# Designing a nanobody against TIM50

The target was the FCP1 homology domain of human mitochondrial import inner membrane translocase subunit TIM50.

Target sequence: YYQPPYTLVLELTGVLLHPEWSLATGWRFKKRPGIETLFQQLAPLYEIVIFTSETGMTAFPLIDSVDPHGFISYRLFRDATRYMDGHHVKDISCLNRDPARVVVVDCKKEAFRLQPYNGVALRPWDGNSDDRVLLDLSAFLKTI

Starting nanobody, numbered sequentially along the chain: QLQLQESGPGLVKPSETLSLTCTVSGGSISSGDYWWGWIRQPPGKGLEWIGHIYYSGRTFYNPSLENRVTISVDTSKNQFSLKLSSVTAADTAVYYCARLPLFVEESGGLDVRGQGTLVTVSS

Predicted complex (target, then binder):
């Protein structure tokens, strides 16, 4: 059985989702264009992991809905982060994976401060429906 | 055609628990694409979101109410419910149940909402 050679660790907020507020419907999230393409294109090369600073209460239904085809192997939430200097830090050593083959995508460099060479920092998504950054990210990650 | 209907007591005493049920007909509550939510409108005020539930049972609540609110789902009855504890006169409102798209989408369908039911908190 084939196992992908790399591990891709993705944040939700700022990377895949943008929070929106409405008086009538409360906090919901906007879905970034290109999520399905990103997952489909990268699944042969990457084990896909969600590691988010959101709580499981917030994140679980969002993850279920962005991944209806089951590309995501693991889900890690705020309680799996280390709190350091006011930041939720993602310690990828807990993944039990070859660190040379792990890529962490987050919009906060502080999130991967323990392994900075594994991190790719993105500008936080502003909710713009014309955004193409996930398509560019997919193309980039295929070249590694 | 999907329809939502609120049911429950229209009068609740202070300090007691407000309890409402939403019955879904013309569609299934077990859809992965929707939140099932409660919204209220106090007299003379705007709409206030109370919370949502996913059909698997996961919830997301308004932080101002989260200590007093419980939303639950019964997929076998195609129903979801609201319990709001320790009510006061400030909880008097028209209460609506609703189906909401899971994500904020521009091209999605419109929200589907019940007729609403007035709940008065009075001694």
């Amino acid at each position: 059985y084939y196992q992908p050679p790399y591990t891709l660790v993705l944040e939700l907020t700022g990377v895949l989702l943008h929070p929106e507020w409405s008086l009538a419907t409360g906090w919901r999230f906007k879905k970034r264009p290109g999520i399905e393409t990103l997952f489909q294109q990268l699944a042969p090369l990457y084990e896909i992991v969600i590691f988010t600073s959101e709580t499981g209460m917030t994140a679980f239904p969002l993850i279920d809905s962005v991944d209806p085809h089951g590309f995501i192997s693991y889900r890690l939430f705020r309680d799996a982060t280390r709190y350091m200097d006011g930041h939720h830090v993602k310690d990828i050593s807990c993944l039990n994976r070859d660190p040379a083959r792990v890529v962490v995508v987050d919009c906060k460099k502080e999130a991967f401060r323990l392994q900075p060479y594994n991190g790719v920092a993105l500008r936080p998504w502003d909710g713009n429906s014309d955004d193409r950054v996930l398509l560019d990210l997919s193309a980039f990650l295929k070249t590694i | 055609q999907l329809q939502l209907q609120e049911s429950g007591p229209g009068l609740v005493k202070p300090s007691e628990t407000l309890s409402l049920t939403c019955t879904v007909s013309g569609g299934s509550i077990s859809s992965g694409d929707y939140w099932w939510g409660w919204i209220r409108q106090p007299p003379g005020k705007g709409l206030e979101w109370i919370g949502h539930i996913y059909y698997s049972g996961r919830t997301f609540y308004n932080p101002s109410l989260e200590n007093r609110v419980t939303i639950s789902v019964d997929t076998s009855k195609n129903q979801f419910s609201l319990k709001l504890s320790s009510v006061t006169a400030a909880d008097t409102a028209v209460y609506y149940c609703a189906r909401l798209p899971l994500f904020v989408e521009e091209s999605g369908g419109l929200d589907v909402r019940g007729q609403g039911t007035l709940v008065t908190v009075s001694s």

All structures and changes in binding described here were predicted by computation, and none was observed in an experiment.

## Round 1: W35F and Y54Q

The binder substitutions W35F in CDR1 and Y54Q in CDR2 left predicted affinity about the same. Both original rings had rested against target P61. In a shifted pose, F35 lay against target F29 and Q54 only grazed target T58. Binder W49 lost its backbone hydrogen bond with target L23, while W49 and H52 found new bonds to the target backbone. Gains may have offset losses, and the starting sequence remained the working design.

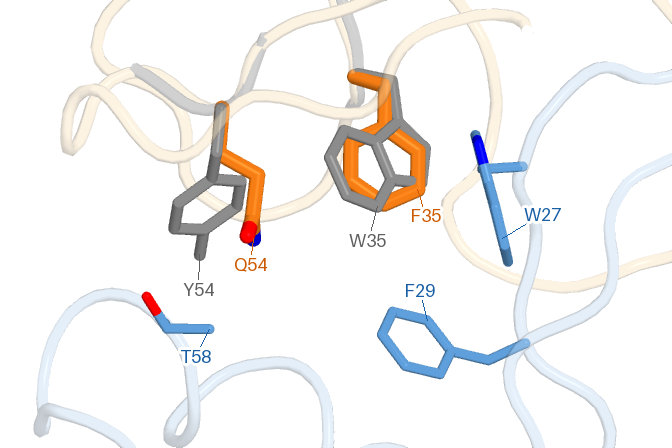
W35F and Y54Q near target W27, F29 and T58, with the old binder laid onto the new pose, old side chains in gray, new ones in orange and target residues in blue. Dashes in these pictures mark polar contacts in a single prediction; a bond that most other predictions lack is treated as absent in the text.

## Round 2: G32R and L102I

With G32R in CDR1 and L102I in CDR3, the modelled interface improved. Glycine had just brushed target S65, whereas arginine reached loosely toward target P61, D64, S65, D67 and P68. L102 had leaned on target S65, and I102 made a backbone hydrogen bond with target F29. Binder D33 also gained a hydrogen bond to target S65, and W35 met target F29 and L62. Neither substitution could be credited alone, and both entered the working design.

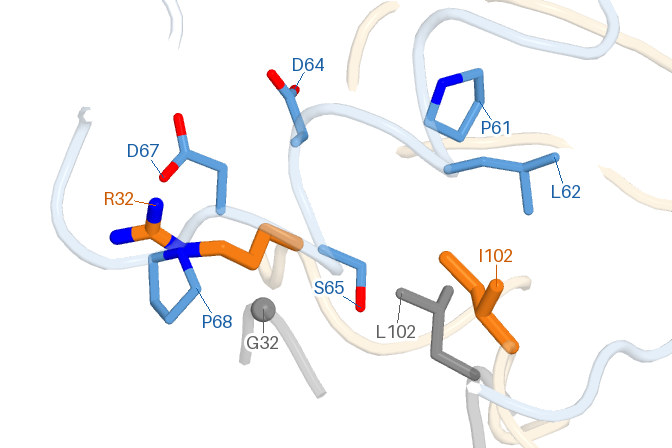
G32R and L102I with target P61, L62, D64, S65, D67 and P68.

## Round 3: V104I

V104I in CDR3 raised predicted affinity. Valine had contacted target R28 and paired its backbone with that of target F29. Isoleucine preserved both interactions and also lay against target E20, F29 and K30. Both side chains are beta-branched and suit an extended backbone, so the extra carbon probably covered more of the target's strands without disturbing the pairing. I104 was carried forward.

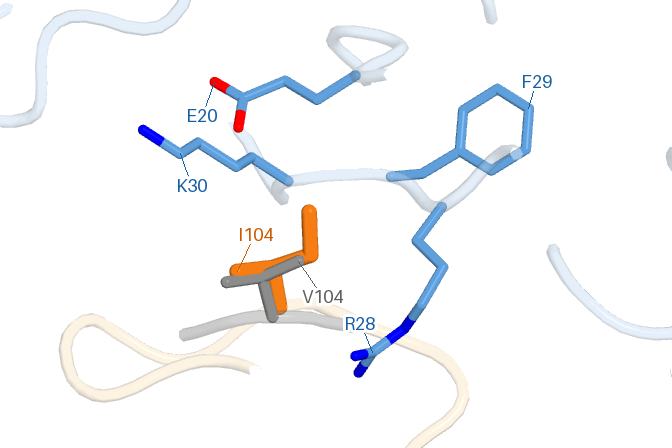
V104I beside target E20, R28, F29 and K30.

## Round 4: H52Y and R58I

Pairing H52Y with R58I, both in CDR2, made no appreciable difference to predicted affinity. Histidine had scarcely reached target T25 and W27, while tyrosine rested on T25 and hydrogen-bonded to its backbone. I58 retained the arginine's contacts with target F60 and P61 but not M57. Elsewhere, binder R32 gained a salt bridge with target D64, and W49 lost its hold on target W21 and L23. The trade appeared even, and neither substitution was kept.

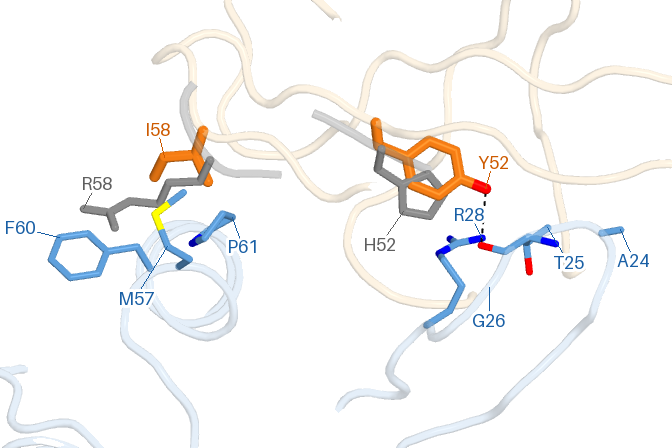
H52Y and R58I with target residues including T25, M57, F60 and P61.

## Round 5: R32S

After R32S in CDR1, predicted affinity fell. In the working design, R32 now lay against target D64 and hydrogen-bonded to its backbone. Serine only skimmed target P61, D64 and S65, and the neighbouring binder D33 lost its bond to target S65. Serine can donate a hydrogen bond too, but was probably too short to do so at this end of the helix. R32 stayed.

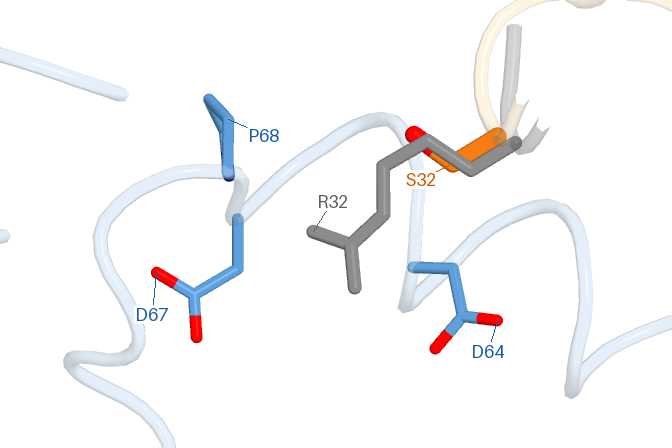
R32S near target D64, D67 and P68.

## Round 6: Y54A and E106Q

When Y54A in CDR2 was combined with E106Q in CDR3, the modelled interface deteriorated sharply. Y54 had set its ring against target P61 and hydrogen-bonded to target D64, whereas E106 had only a glancing contact with target S129. No reliable pose emerged, so new contacts could not be read. Removing the tyrosine was the likelier cause, although the pair did not isolate it. Both substitutions were discarded.

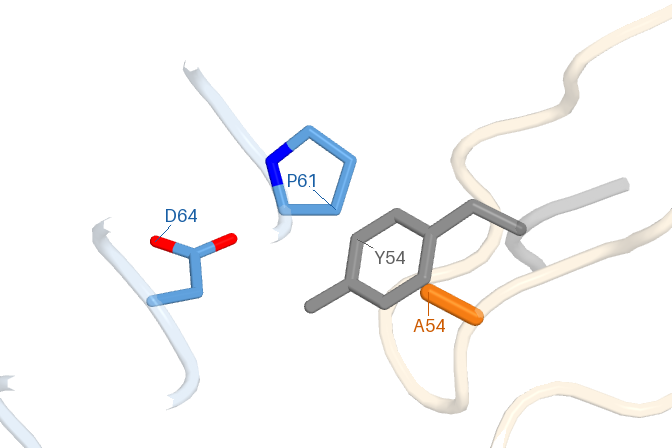
Y54A with target P61 and D64.

## Round 7: R58F and L100W

R58F in CDR2 and L100W in CDR3 together held predicted affinity roughly level. Phenylalanine covered target M57, F60 and P61 just as arginine had, suggesting that this patch needed nonpolar surface more than a positive charge. L100 had touched target T25 and R28, but the bulkier tryptophan retained only R28. The larger rings brought no net benefit, and the working design was unchanged.

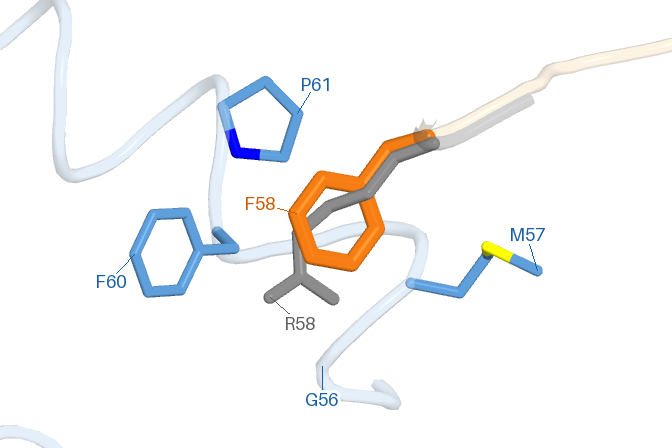
R58F beside target G56, M57, F60 and P61.

## Round 8: F103I and I104D

The adjacent CDR3 substitutions F103I and I104D produced a steep fall in predicted affinity. F103 had sat among target L17, F29, K31, L62, S65 and V66, a largely hydrophobic site between strands and helix, with I104 along the strand beside it. The variant could not be placed with confidence. Isoleucine may have underfilled the site, and aspartate may have brought an unwelcome charge near target E20, but their effects were inseparable. Neither was adopted.

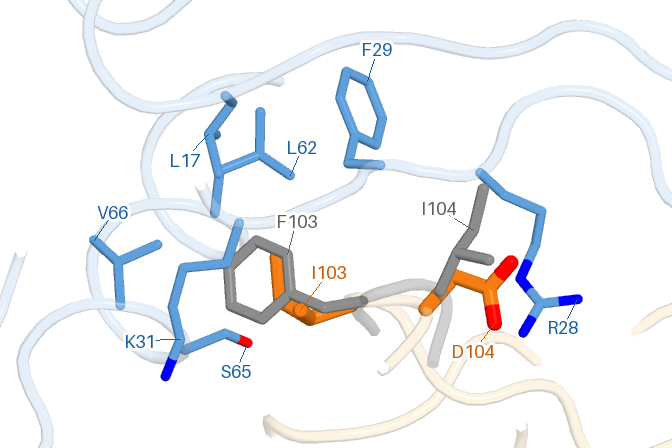
F103I and I104D with target L17, R28, F29, K31, L62, S65 and V66.

## Round 9: I102W

With I102W alone, in CDR3, the modelled interface deteriorated severely. Isoleucine had fitted against L62 and S65 on the target helix, and the tryptophan variant had no dependable pose. A plausible reading was that the rigid indole needed more room than the space between loop and helix allowed. The working design kept I102.

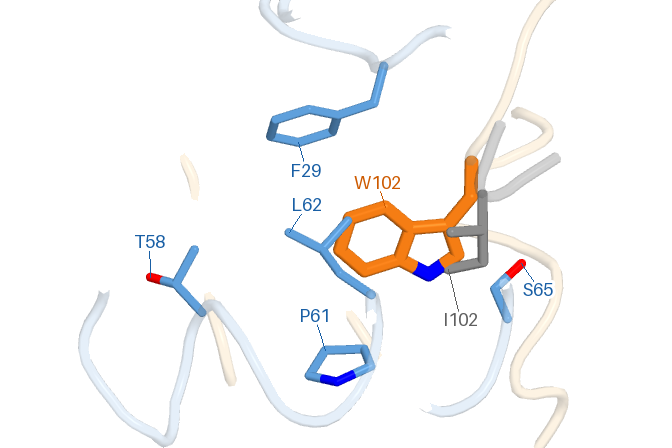
I102W with target F29, T58, P61, L62 and S65.

## Round 10: R32S and R58Y

Combining R32S in CDR1 with R58Y in CDR2 lowered predicted affinity. Serine again gave up the arginine's interactions with target D64, and binder D33 again lost its bond to target S65. Y58 lay on target F60 and P61 but missed M57. Because R32S alone had caused a comparable decline, it could account for this one, leaving the tyrosine's effect unclear. The pair was dropped.

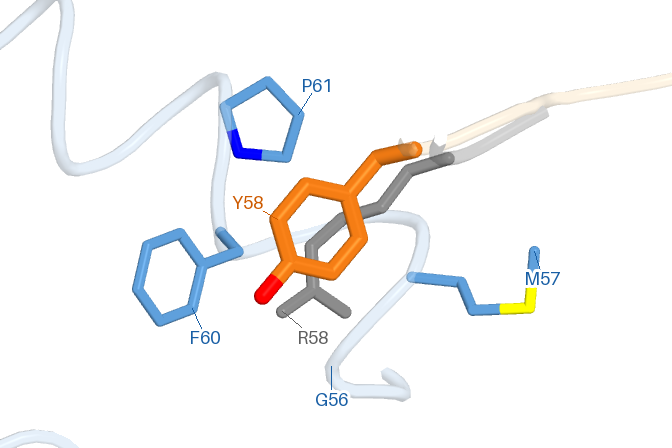
R58Y near target G56, M57, F60 and P61.

## Round 11: H52I and F103H

H52I in CDR2 came with F103H in CDR3, and predicted affinity fell a long way. H52 had been only marginally in touch with target T25 and W27, while F103 had filled the hydrophobic site. Without a trustworthy pose, the explanation remained an inference: the smaller, more polar histidine probably suited that site poorly, though H52I may have contributed. The working design stood.

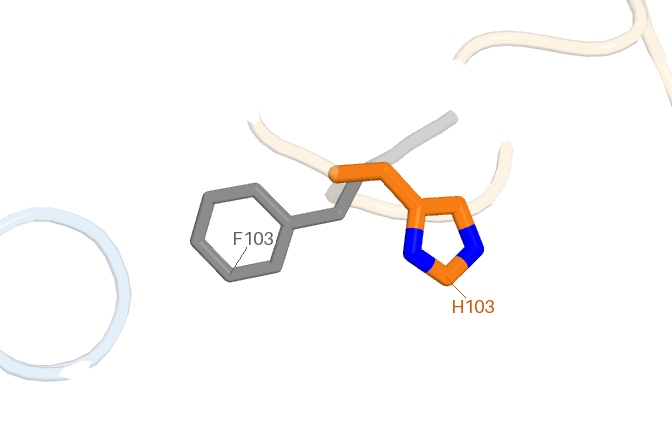
F103H with the old binder laid onto the new pose and no target residue close enough to be drawn.

## Round 12: S56K and E105D

Following S56K in CDR2 and E105D in CDR3, the modelled interface improved slightly. S56 had made no consistent contact, but lysine was long enough to form a salt bridge with target D64. Neither acid at position 105 engaged the target steadily. Elsewhere, binder R32 gained a backbone hydrogen bond to target S65 as D33 lost its bond to that residue. The salt bridge was a reasonable but unisolated explanation, and both substitutions joined the working design.

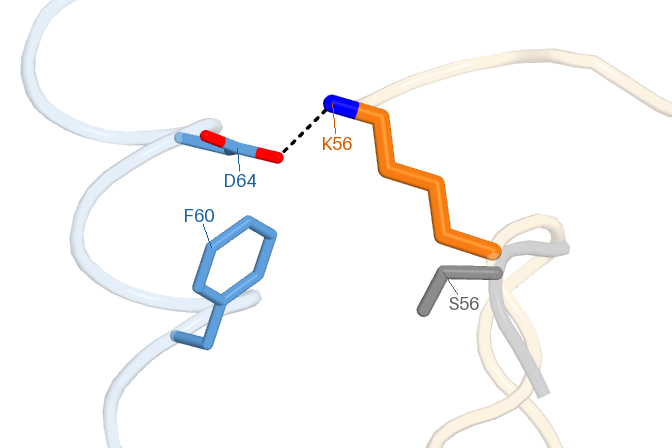
S56K with target F60 and D64.

## Round 13: K56R

K56R in CDR2 caused predicted affinity to fall. Arginine preserved the salt bridge with target D64 and added contact with target F60, so its own contacts did not explain the result. Among several shifts elsewhere, binder I102 lost its backbone bond with target F29 and F103 lost target L62. Accommodating the broader arginine tip may have unsettled CDR3. Lysine was retained.

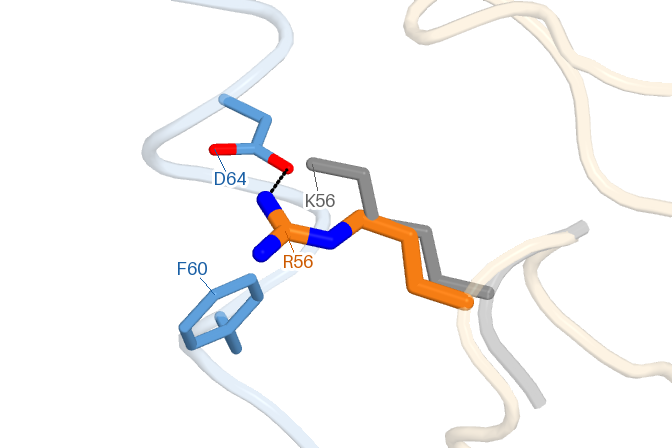
K56R with target F60 and D64.

## Round 14: R32H and F103W

Under R32H in CDR1 and F103W in CDR3, the modelled interface deteriorated. Histidine stayed against target D64 and S65 but lost P68 and the hydrogen bond to the D64 backbone. Tryptophan kept all of the phenylalanine's partners, added target K30 and hydrogen-bonded to target S65. Binder D111, meanwhile, lost a salt bridge with target R28. The site evidently could admit a larger ring, but either substitution might have caused the decline, and neither was kept.

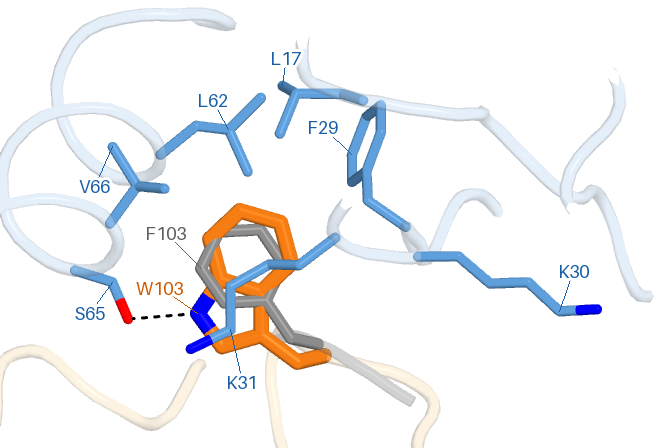
F103W among target L17, F29, K30, K31, L62, S65 and V66.

## Round 15: T59A and I104V

T59A in CDR2 and the CDR3 reversion I104V brought a small fall in predicted affinity. Position 59 merely brushed target M57 before and after. Valine maintained the backbone pairing with target F29 but no longer reached target E20 or K30, and binder R32 lost its hydrogen bonds to target D64 and S65. The direction agreed with round 3, pointing to the shorter valine as the probable cause. T59 and I104 remained.

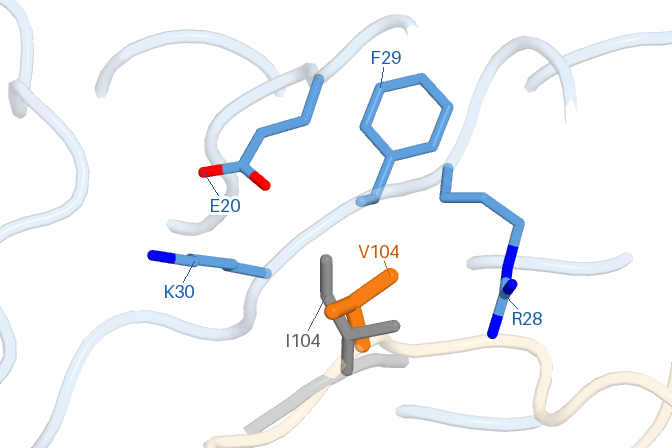
I104V beside target E20, R28, F29 and K30.

## Round 16: R58Y and F60Q

With R58Y and F60Q in the binder's CDR2, predicted affinity rose greatly. R58 had hydrogen-bonded to the backbone of target G56 and rested on target M57, F60 and P61. Tyrosine lost that bond but lay across the whole patch, G56 included. Binder F60 had lacked a steady partner, whereas glutamine touched target T58 and hydrogen-bonded to it. Binder D33 also regained its bond to target S65.

An aromatic face beside a polar amide appeared to suit the start of this helix. Y58 had shown no evident benefit in round 10, which hinted at a role for Q60, but the background differed and F60Q was never tried alone. Both passed into the working design.

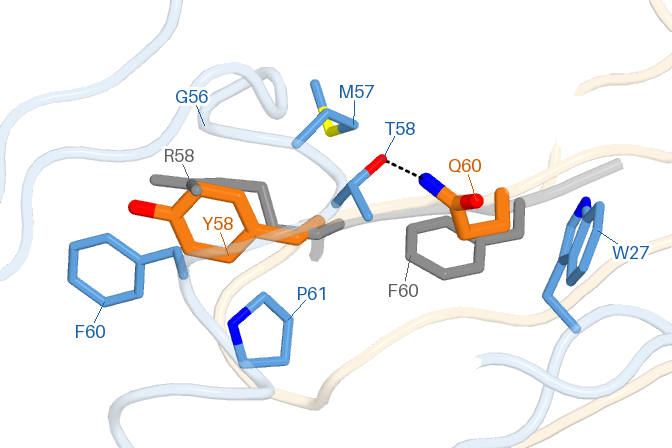
Binder R58Y and F60Q with target W27, G56, M57, T58, F60 and P61.

## Round 17: E106D

E106D in CDR3 left predicted affinity essentially unchanged. Glutamate had no persistent contact, while aspartate formed a salt bridge with target K30 and a hydrogen bond to target S129. Polar groups must shed water to pair up, and that cost may have cancelled the gain. The substitution was not taken forward.

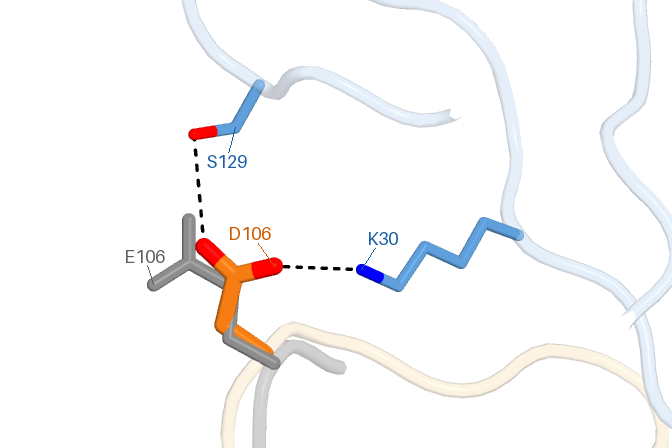
E106D with target K30 and S129.

## Round 18: T59A and E106D

When T59A in CDR2 accompanied E106D, the modelled interface neither improved nor deteriorated appreciably. D106 again bonded to target K30 and S129, and alanine, like threonine, only grazed target M57. Binder W35 exchanged target R28 and F29 for P61. Comparison with round 17 suggested that the threonine side chain mattered little. The working design stayed as it was.

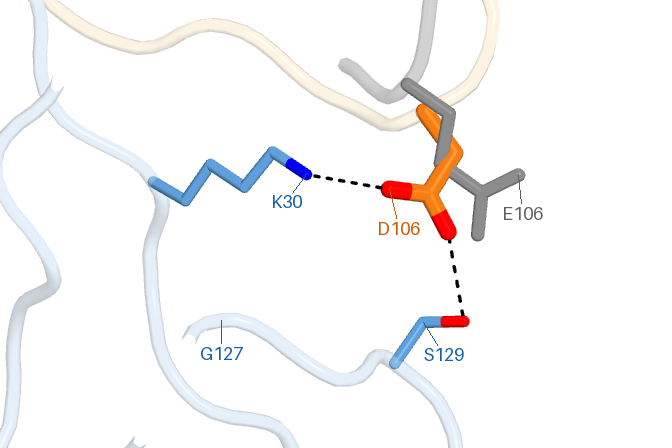
E106D near target K30, G127 and S129.

## Round 19: W35V and H52M

W35V in CDR1 together with H52M in CDR2 made predicted affinity fall. Tryptophan had spanned target R28, F29 and L62, from strand to helix, and valine made no lasting contact. Methionine, like histidine, hardly reached target T25. Framework residues L47 and W49 also lost their respective interactions with target A24 and L23. Loss of the large ring was the more likely cause, though it was not tested separately. Both substitutions were set aside.

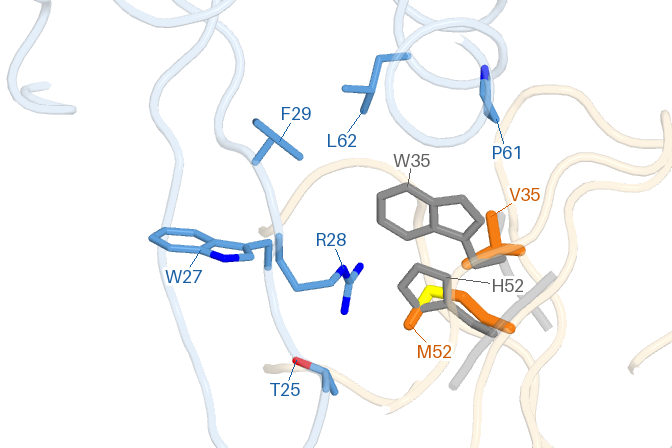
W35V and H52M with target T25, W27, R28, F29, P61 and L62.

## The final design

The best design was the one from round 16, carrying G32R, S56K, R58Y, F60Q, L102I, V104I and E105D. Its interface was modelled with confidence, and its predicted affinity was far above that of the starting nanobody.

Final sequence: QLQLQESGPGLVKPSETLSLTCTVSGGSISSRDYWWGWIRQPPGKGLEWIGHIYYKGYTQYNPSLENRVTISVDTSKNQFSLKLSSVTAADTAVYYCARLPIFIDESGGLDVRGQGTLVTVSS

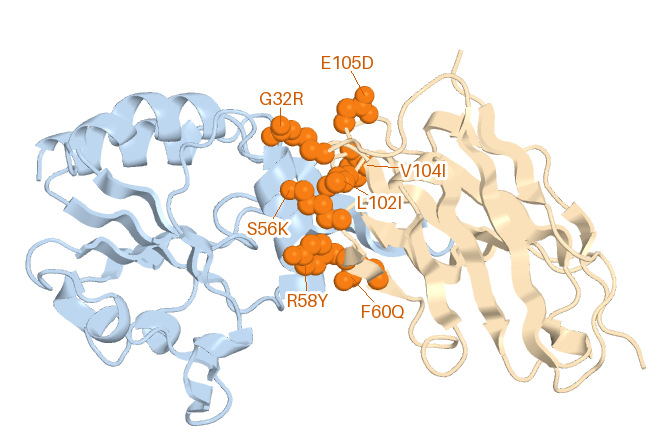
The whole final complex, with the target in pale blue, the binder in pale orange and side chains that differ from the start as orange spheres.

## What this target wants from a binder

The predictions favored a hydrophobic CDR3 segment fitted between the target's strands and helix. Binder F103 filled the site lined by target L17, F29, L62 and V66, while I102 and I104 paired their backbones with target F29. At 104, isoleucine was preferred to valine. Around this core, the large ring of binder W35 bridged strand and helix, and framework L47 and W49 covered the target's turn around A24.

Along the helix, the favored combination was an aromatic Y58 over target M57, F60 and P61 with a hydrogen-bonding Q60 facing target T58. Target D64 was best served by a long arginine at binder position 32, tyrosine at 54 and lysine at 56.

The predictions argued against tryptophan at 102, serine at 32 and arginine at 56, each tested alone. Paired substitutions also warned, less specifically, against replacing F103, putting an acid at 104, or cutting Y54 to alanine or W35 to valine. Extra polar contacts at position 106 brought no predicted gain, so a new bond was not by itself a reason to keep a substitution.